# A nanobody against UPF0102 protein HRM2_30940

The target was the UPF0102 protein HRM2_30940 from Desulfobacteraceae, or possibly one domain of it.

Target sequence: MENQKQRLGRLAEDAAQAFLENQGFTIVERNYRTRVAEIDIVAKEAETLVFVEVKARGAFSRGGPREAVSLAKQQKIILGARFFLMERGLVDVRVRFDVVAVYEENNAFRIELIRNAFQTD

Starting nanobody, numbered sequentially along the chain: EVQLVESGGGLVEAGGSLRLSCVASGLTSSLYGMAWFRQVPGQEREFVSHILRGSSTTYYADSVKGRFTISRDNAKNAMYLQMNELKPDDTAVYYCAAGRDPNVIAFGESYFDFWGQGTQVTVSS

Backbone model:
Amino acid sequence: MENQKQRLGRLAEDAAQAFLENQGFTIVERNYRTRVAEIDIVAKEAETLVFVEVKARGAFSRGGPREAVSLAKQQKIILGARFFLMERGLVDVRVRFDVVAVYEENNAFRIELIRNAFQTD
Amino acid sequence: EVQLVESGGGLVEAGGSLRLSCVASGLTSSLYGMAWFRQVPGQEREFVSHILRGSSTTYYADSVKGRFTISRDNAKNAMYLQMNELKPDDTAVYYCAAGRDPNVIAFGESYFDFWGQGTQVTVSS
Repeated sequence: MENQKQRLGRLAEDAAQAFLENQGFTIVERNYRTRVAEIDIVAKEAETLVFVEVKARGAFSRGGPREAVSLAKQQKIILGARFFLMERGLVDVRVRFDVVAVYEENNAFRIELIRNAFQTD
Repeated sequence: EVQLVESGGGLVEAGGSLRLSCVASGLTSSLYGMAWFRQVPGQEREFVSHILRGSSTTYYADSVKGRFTISRDNAKNAMYLQMNELKPDDTAVYYCAAGRDPNVIAFGESYFDFWGQGTQVTVSS
């Protein structure tokens, strides 16, 4: 019992990756870090480069992972995406910022993809 | 409606190998997750392994990690379990299970909508 729940919690980000792959995404990189930002998953859907924030909550949490990503966190992710593009010399690529909400249940992960969760404006 | 049929069970000596197959028929395009469970008489069904439709990510019970390999062929609507280094404790009826919810990665039997009849695996010492 405790081991399965702990295992599911450890696997929440892996579950997000598996879900995205099952939806047809290609995973480019995990846990991309800069001095000022961290991006959980960098992926591609068709021609679009997608920067993904994974939000997870346990089954006993009252608030769910659907809650909006804070403006401060959005700005950090956008900055991290800019660094990623610069480091790889990517120009004129379509980009998108998604959230994968992971609801940890006993013996399962329930997963929701929120496309275009926020934009650069 | 979906039907699942397991095959490949049998008697094998400890340390040996078996490959189980599960073939799905009917409205199989609605299936996303497939899994193996096993049951010893008088005990609850035990999760063994799970594979998603995309087949790139798999999950295993701790008791079988490193010994069992799950795979899936979506074109054939088939799932396989390669069982190596078999132990007497692996003796059980093995069940194929499938679920329709693409948003759930599950290890509990209540999350699966369809079940096969089971195939017996017996590992002798």

None of these binders was made or tested, and all structures and binding effects are predictions.

## CDR2 and CDR3 along the target's helix and strand

Bearing lysine in place of Arg53, the binder was predicted to bind about as strongly as the starting design, which remained the reference. Both of these positively charged CDR2 residues only grazed the target's Asn22, so the exchange altered little.

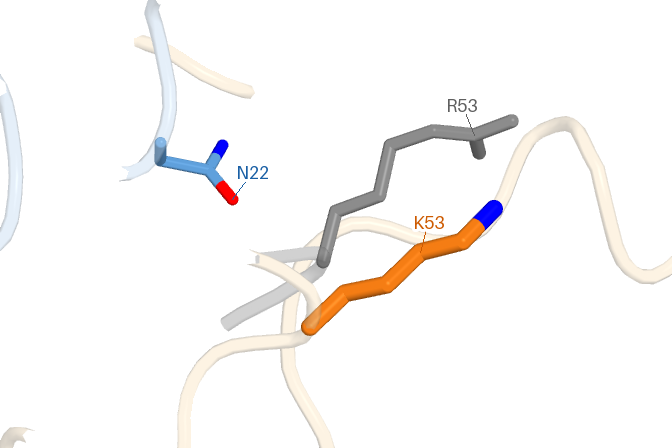
Lysine in place of Arg53 beside Asn22, with the old side chain gray, the new one orange and the target's residues blue. In every panel, a dashed line is a polar contact in that particular model; the text follows the consensus of the predictions, so the two can differ.

With threonine in place of Ile105, predicted binding came out far weaker than for the reference. This CDR3 isoleucine had packed against the target's Ala15 and Ile111 while its backbone hydrogen-bonded to Phe109. The variant could not be placed reliably on the target. Threonine is also branched, but it is smaller and carries a hydroxyl, probably a poor match for this nonpolar site between helix and strand.

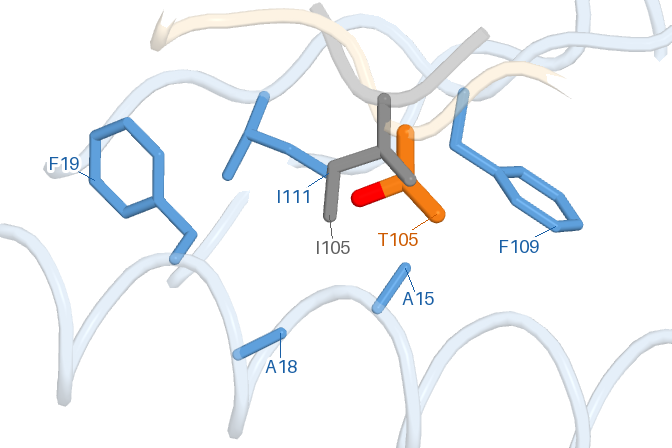
Threonine in place of Ile105, with the target's Ala15, Phe19 and Ile111.

Isoleucine in place of Thr57, in CDR2, brought a large predicted gain. Threonine had rested on the target's Ala18 and hydrogen-bonded to Glu21. Isoleucine gave up that bond but packed against both Gln17 and Ala18, and the binder's Ser55 now packed on Glu21. Covering more of the helix apparently outweighed an exposed hydrogen bond, for which water competes. This variant became the reference.

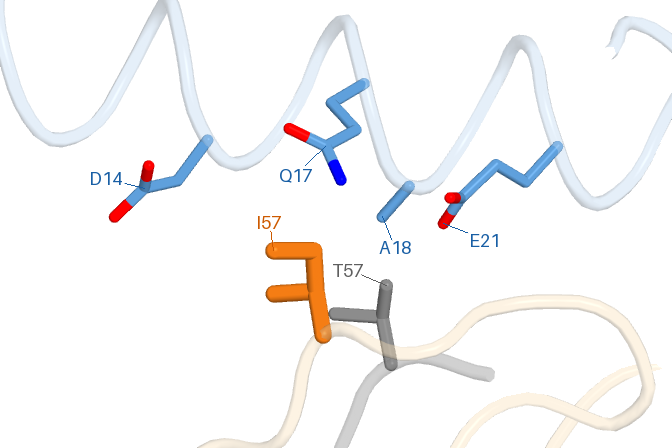
Isoleucine in place of Thr57, with the target's Gln17, Ala18 and Glu21.

When serine replaced Arg53, leucine replaced Gly54 and serine replaced Tyr111, modelled binding was far weaker than for the reference. Ser53 gained contacts with the target's Ala18 and Asn22, but position 54 lost its backbone hydrogen bond to Asn22, and the binder's Ser55 and Ile57 lost packing on the helix. In CDR3, Tyr111 had hydrogen-bonded to the target's Glu105 and Asn106 backbone and packed on Ala108, whereas serine bonded only to the Asn107 backbone. Both loops were disturbed, so no single mutation could be blamed.

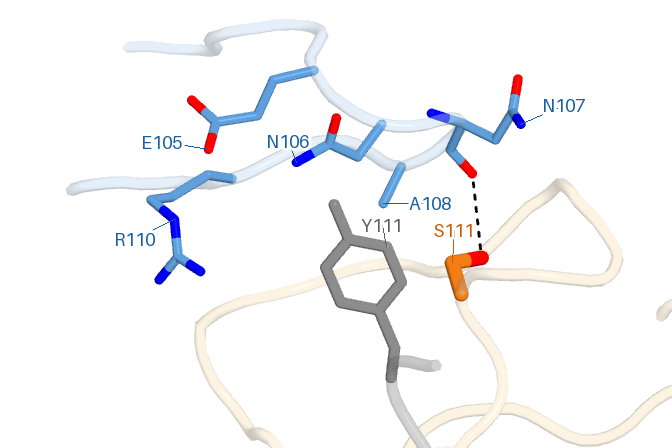
Serine in place of Tyr111, with the target's Glu105, Asn106, Asn107 and Ala108.

## The flanks of the helix

Carrying arginine in place of Tyr59, the binder was expected to bind far less strongly. The CDR2 tyrosine had only brushed the target's Asp14, Ala15 and Ala18, yet the variant had no dependable binding geometry. Such light contacts did not explain the loss, although a long, charged side chain may have been hard to accommodate there.

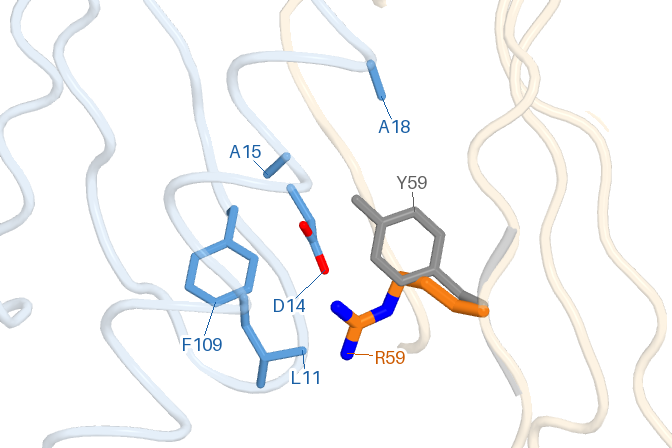
Arginine in place of Tyr59, with the target's Asp14, Ala15 and Ala18.

With serine in place of Tyr32, asparagine in place of Tyr59 and arginine in place of Pro102, computed binding came out about equal to that of the reference. In CDR1, position 32 lost its packing and backbone hydrogen bond with the target's Asn22. Asn59 made no lasting contact, and Arg102 in CDR3 skimmed the helix much as proline had. Although contacts also lapsed elsewhere, the result suggested that Tyr59 was replaceable, at least in this combination. The mutations were not kept.

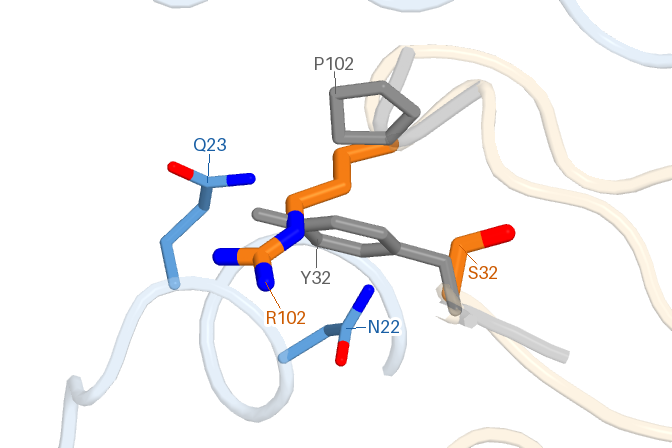
Serine in place of Tyr32 and arginine in place of Pro102, with the target's Asn22 and Gln23.

For threonine in place of Ser55, the predicted verdict was a large loss. This CDR2 serine had packed against the target's Ala18 and Glu21 and hydrogen-bonded to the glutamate. No trustworthy complex emerged for the variant. Since threonine retains the hydroxyl, its extra methyl group was the likely difficulty, crowding the helix or straining the loop.

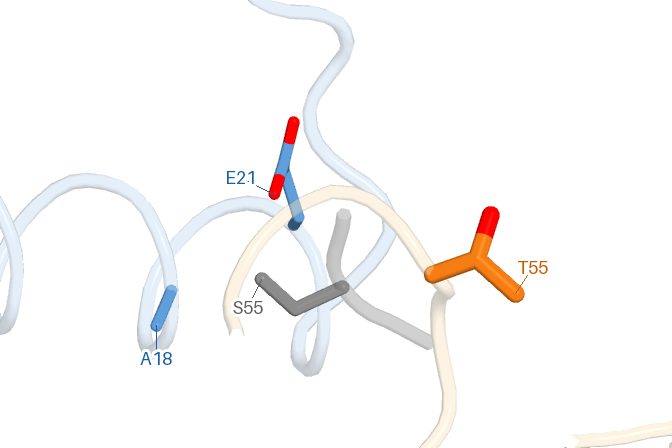
Threonine in place of Ser55, laid onto the reference's pose, with the target's Ala18 and Glu21.

## Contacts spanning helix and strand

Once arginine stood in place of Ser55, tryptophan in place of Asp101 and threonine in place of Ile105, predicted binding was far weaker than for the reference. The variant's position on the target was uncertain. The mutations removed the small serine beside the target's Glu21, a CDR3 salt bridge to Arg110, and the isoleucine that packed on Ala15 and Ile111. Thr105 had been very costly alone, so little could be learned about the other two.

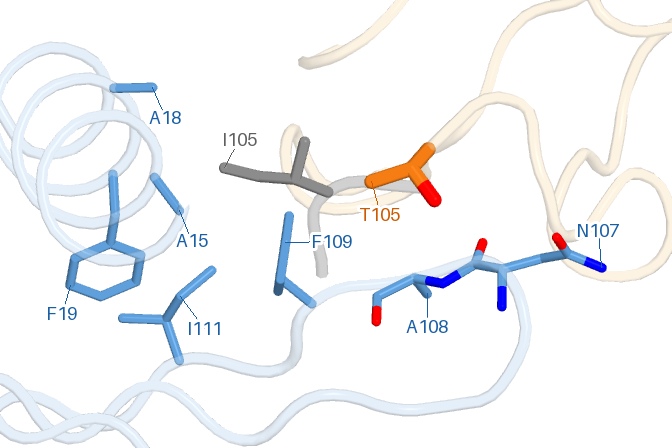
Threonine in place of Ile105, laid onto the reference's pose, with the target's Ala15, Phe109 and Ile111.

Bearing valine in place of Leu52, histidine in place of Tyr59 and phenylalanine in place of Asp101, the binder was predicted to bind far less strongly. Val52 in CDR2 kept leucine's packing on the target's Ala18 and also met Asn22, while His59 only grazed Asp14. Phe101 gave up the salt bridge to Arg110 and found no stable contact in return. The missing charge pair was a plausible cause, but it was not isolated, and the binder's Gly54 and Phe107 also lost contacts.

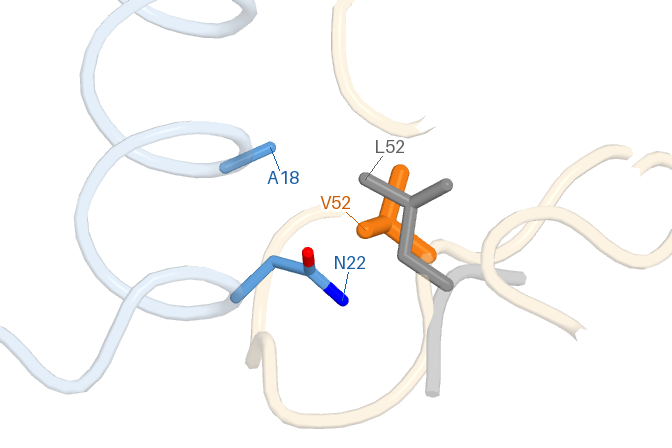
Valine in place of Leu52, with the target's Ala18 and Asn22.

With methionine in place of Tyr111, modelled binding came out far weaker, and the binding arrangement could not be established. Tyrosine had combined packing on the target's Ala108 with hydrogen bonds to Glu105 and the Asn106 backbone. Methionine offers nonpolar bulk but neither a rigid ring nor a hydroxyl, and this site probably relied on one or both.

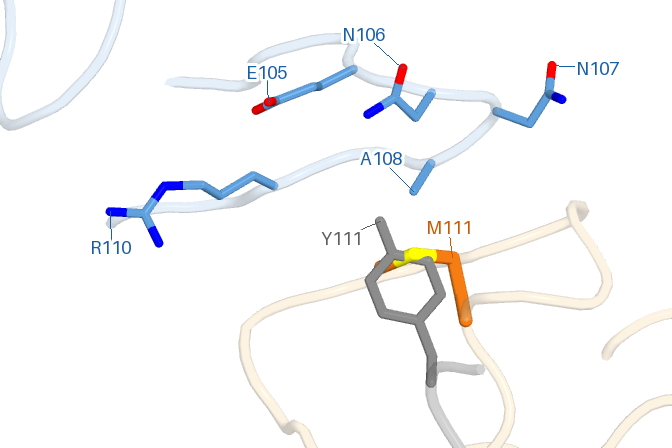
Methionine in place of Tyr111, with the target's Glu105, Asn106 and Ala108.

## Around Asn22 and across to the strand

Arginine in place of Gly54 gave a predicted gain. Glycine's backbone had already hydrogen-bonded to the target's Asn22, and arginine kept that link while adding a bond between the two backbones. The binder's Arg53 backbone also engaged Asn22, and Ser56 bonded to Gln17, although Ser55 lost its packing on Glu21. No salt bridge appeared, so the benefit may have come from a better seating of CDR2. The variant, now carrying Arg54 and Ile57, became the reference.

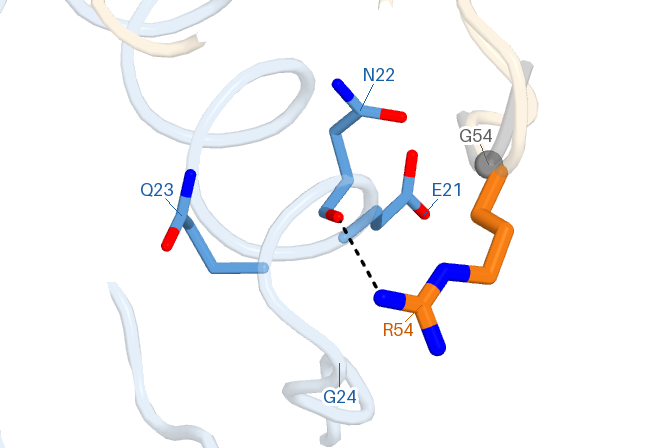
Arginine in place of Gly54, with the target's Glu21, Asn22 and Gln23.

When leucine stood in place of Tyr32, computed binding was weaker than for the reference. Both residues made a backbone hydrogen bond to the target's Asn22, so the contacts did not account for the difference.

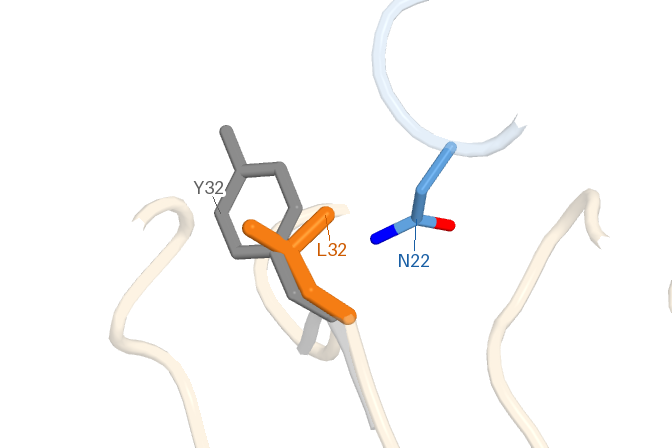
Leucine in place of Tyr32, with the target's Asn22.

Carrying valine in place of Ile105, the binder was expected to bind less strongly. Valine preserved the backbone bond to the target's Phe109 and the packing on Ile111, but, being one carbon shorter, no longer packed on Ala15. The loss was milder than that seen earlier with the similarly sized threonine, suggesting that both reach and nonpolar character mattered.

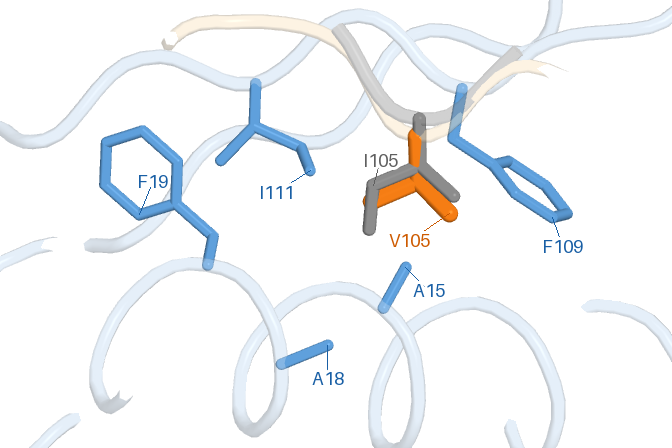
Valine in place of Ile105, with the target's Ala15, Phe109 and Ile111.

With tyrosine in place of Arg53, predicted binding came out about equal to that of the reference, which was retained. The hydrogen bond from position 53 to the target's Asn22 survived, as befits a bond made by the backbone, while that of the binder's Tyr32 lapsed. Together with the lysine variant, this suggested that the side chain at 53 contributed little.

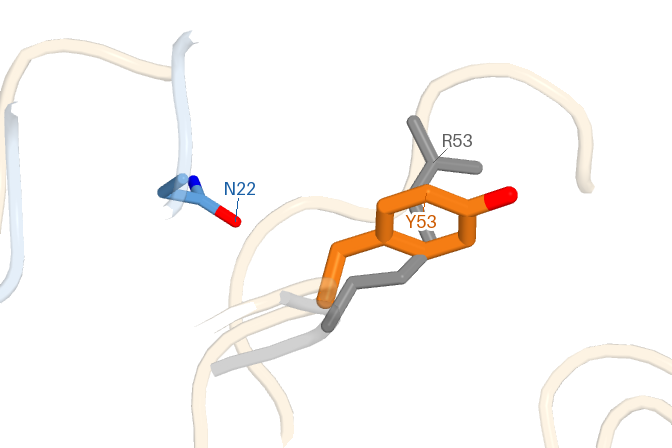
Tyrosine in place of Arg53, with the target's Asn22.

For alanine in place of Tyr32, the predicted verdict was neutral, and the reference again stood. Alanine lost the backbone hydrogen bond and barely reached the target's Asn22. Leucine had kept that bond and fared worse, so neither the bond nor the aromatic ring appeared essential.

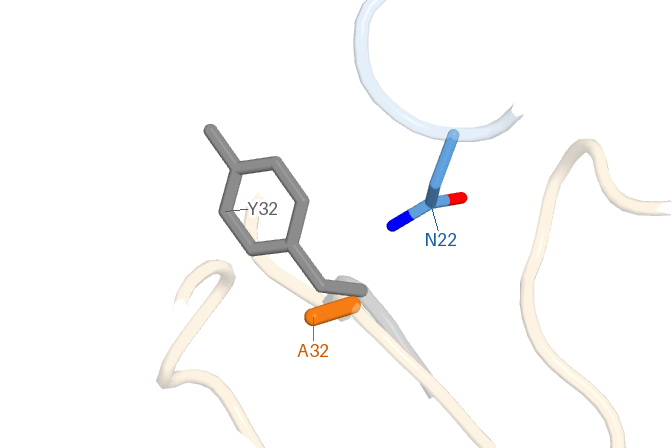
Alanine in place of Tyr32, with the target's Asn22.

## CDR3 against the target's strand

With tyrosine in place of Phe107, modelled binding was weaker than for the reference. The CDR3 phenylalanine had packed on the target's Asn107, Ala108 and Phe109, with a backbone hydrogen bond to Asn107. Tyrosine kept all of this except the packing on Phe109, and the binder's Tyr32 also lost its bond to Asn22. The added hydroxyl may have shifted the ring away from its aromatic partner.

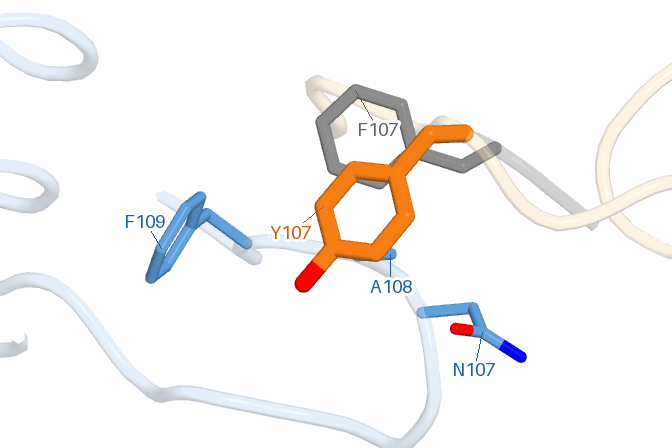
Tyrosine in place of Phe107, with the target's Asn107, Ala108 and Phe109.

Bearing asparagine in place of Tyr32, isoleucine in place of Gly99 and tyrosine in place of Asn103, the binder was predicted to bind more strongly. Asn32 kept the backbone bond to the target's Asn22, and position 99 in CDR3 made no persistent target contact before or after. Tyr103 preserved the backbone bond to the target's Ile111 and packed on Phe19, a contact that asparagine had made in the starting design but not in the reference. Aromatic packing was a reasonable explanation, though no variant separated the mutations. All three were kept.

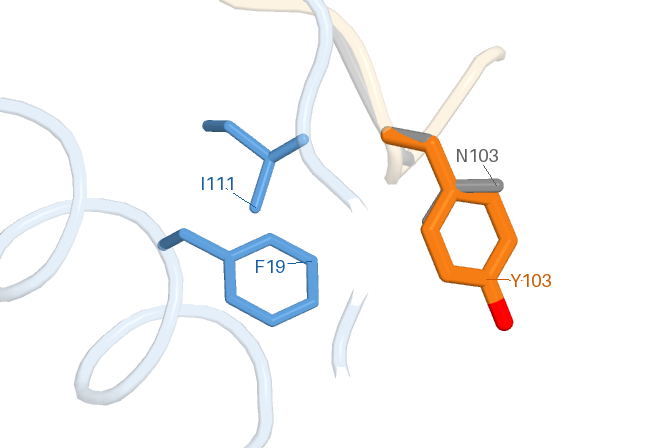
Tyrosine in place of Asn103, with the target's Phe19 and Ile111.

## What the target asked of a binder

That variant was the best overall, carrying Asn32, Arg54, Ile57, Ile99 and Tyr103. It was predicted to bind far more strongly than the starting design, through a confidently modelled interface.

Final sequence: EVQLVESGGGLVEAGGSLRLSCVASGLTSSLNGMAWFRQVPGQEREFVSHILRRSSITYYADSVKGRFTISRDNAKNAMYLQMNELKPDDTAVYYCAAIRDPYVIAFGESYFDFWGQGTQVTVSS

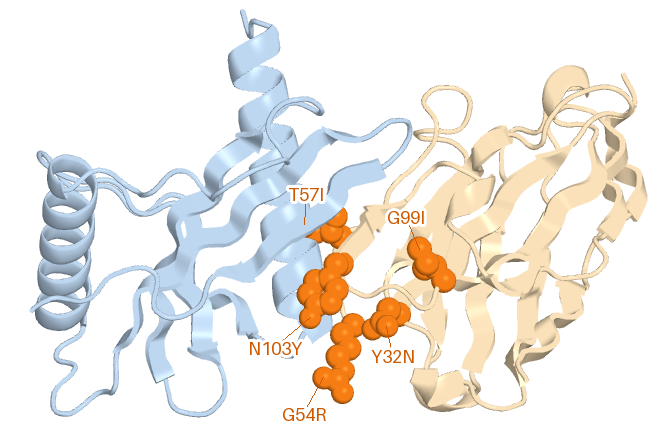
The final complex, with the target pale blue, the binder pale orange and the side chains that differ from the start as orange spheres.

The predictions favored a CDR3 whose backbone, at positions 103, 105, 107 and 108, hydrogen-bonded along the target's strand and adjoining loop. Its side chains were best as isoleucine at 105, spanning the target's Ala15 and Ile111, phenylalanine at 107 against Phe109, and tyrosine at 111 reaching Glu105 and Asn106. The binder's Asp101, paired with Arg110, and Tyr103, against Phe19, also belonged to the favored design, though neither position was varied alone.

On the helix, the predictions favored a nonpolar isoleucine at binder position 57 over the target's Gln17 and Ala18, a small serine at 55 beside Glu21, and arginine at 54 with its backbone bonded to Asn22. Position 53 accepted lysine or tyrosine, and position 32 accepted alanine but not leucine. The changes they disfavored were shortening Ile105 or making it polar, enlarging Ser55, adding a hydroxyl to Phe107, stripping Tyr111 of its ring and hydroxyl, and placing arginine at 59.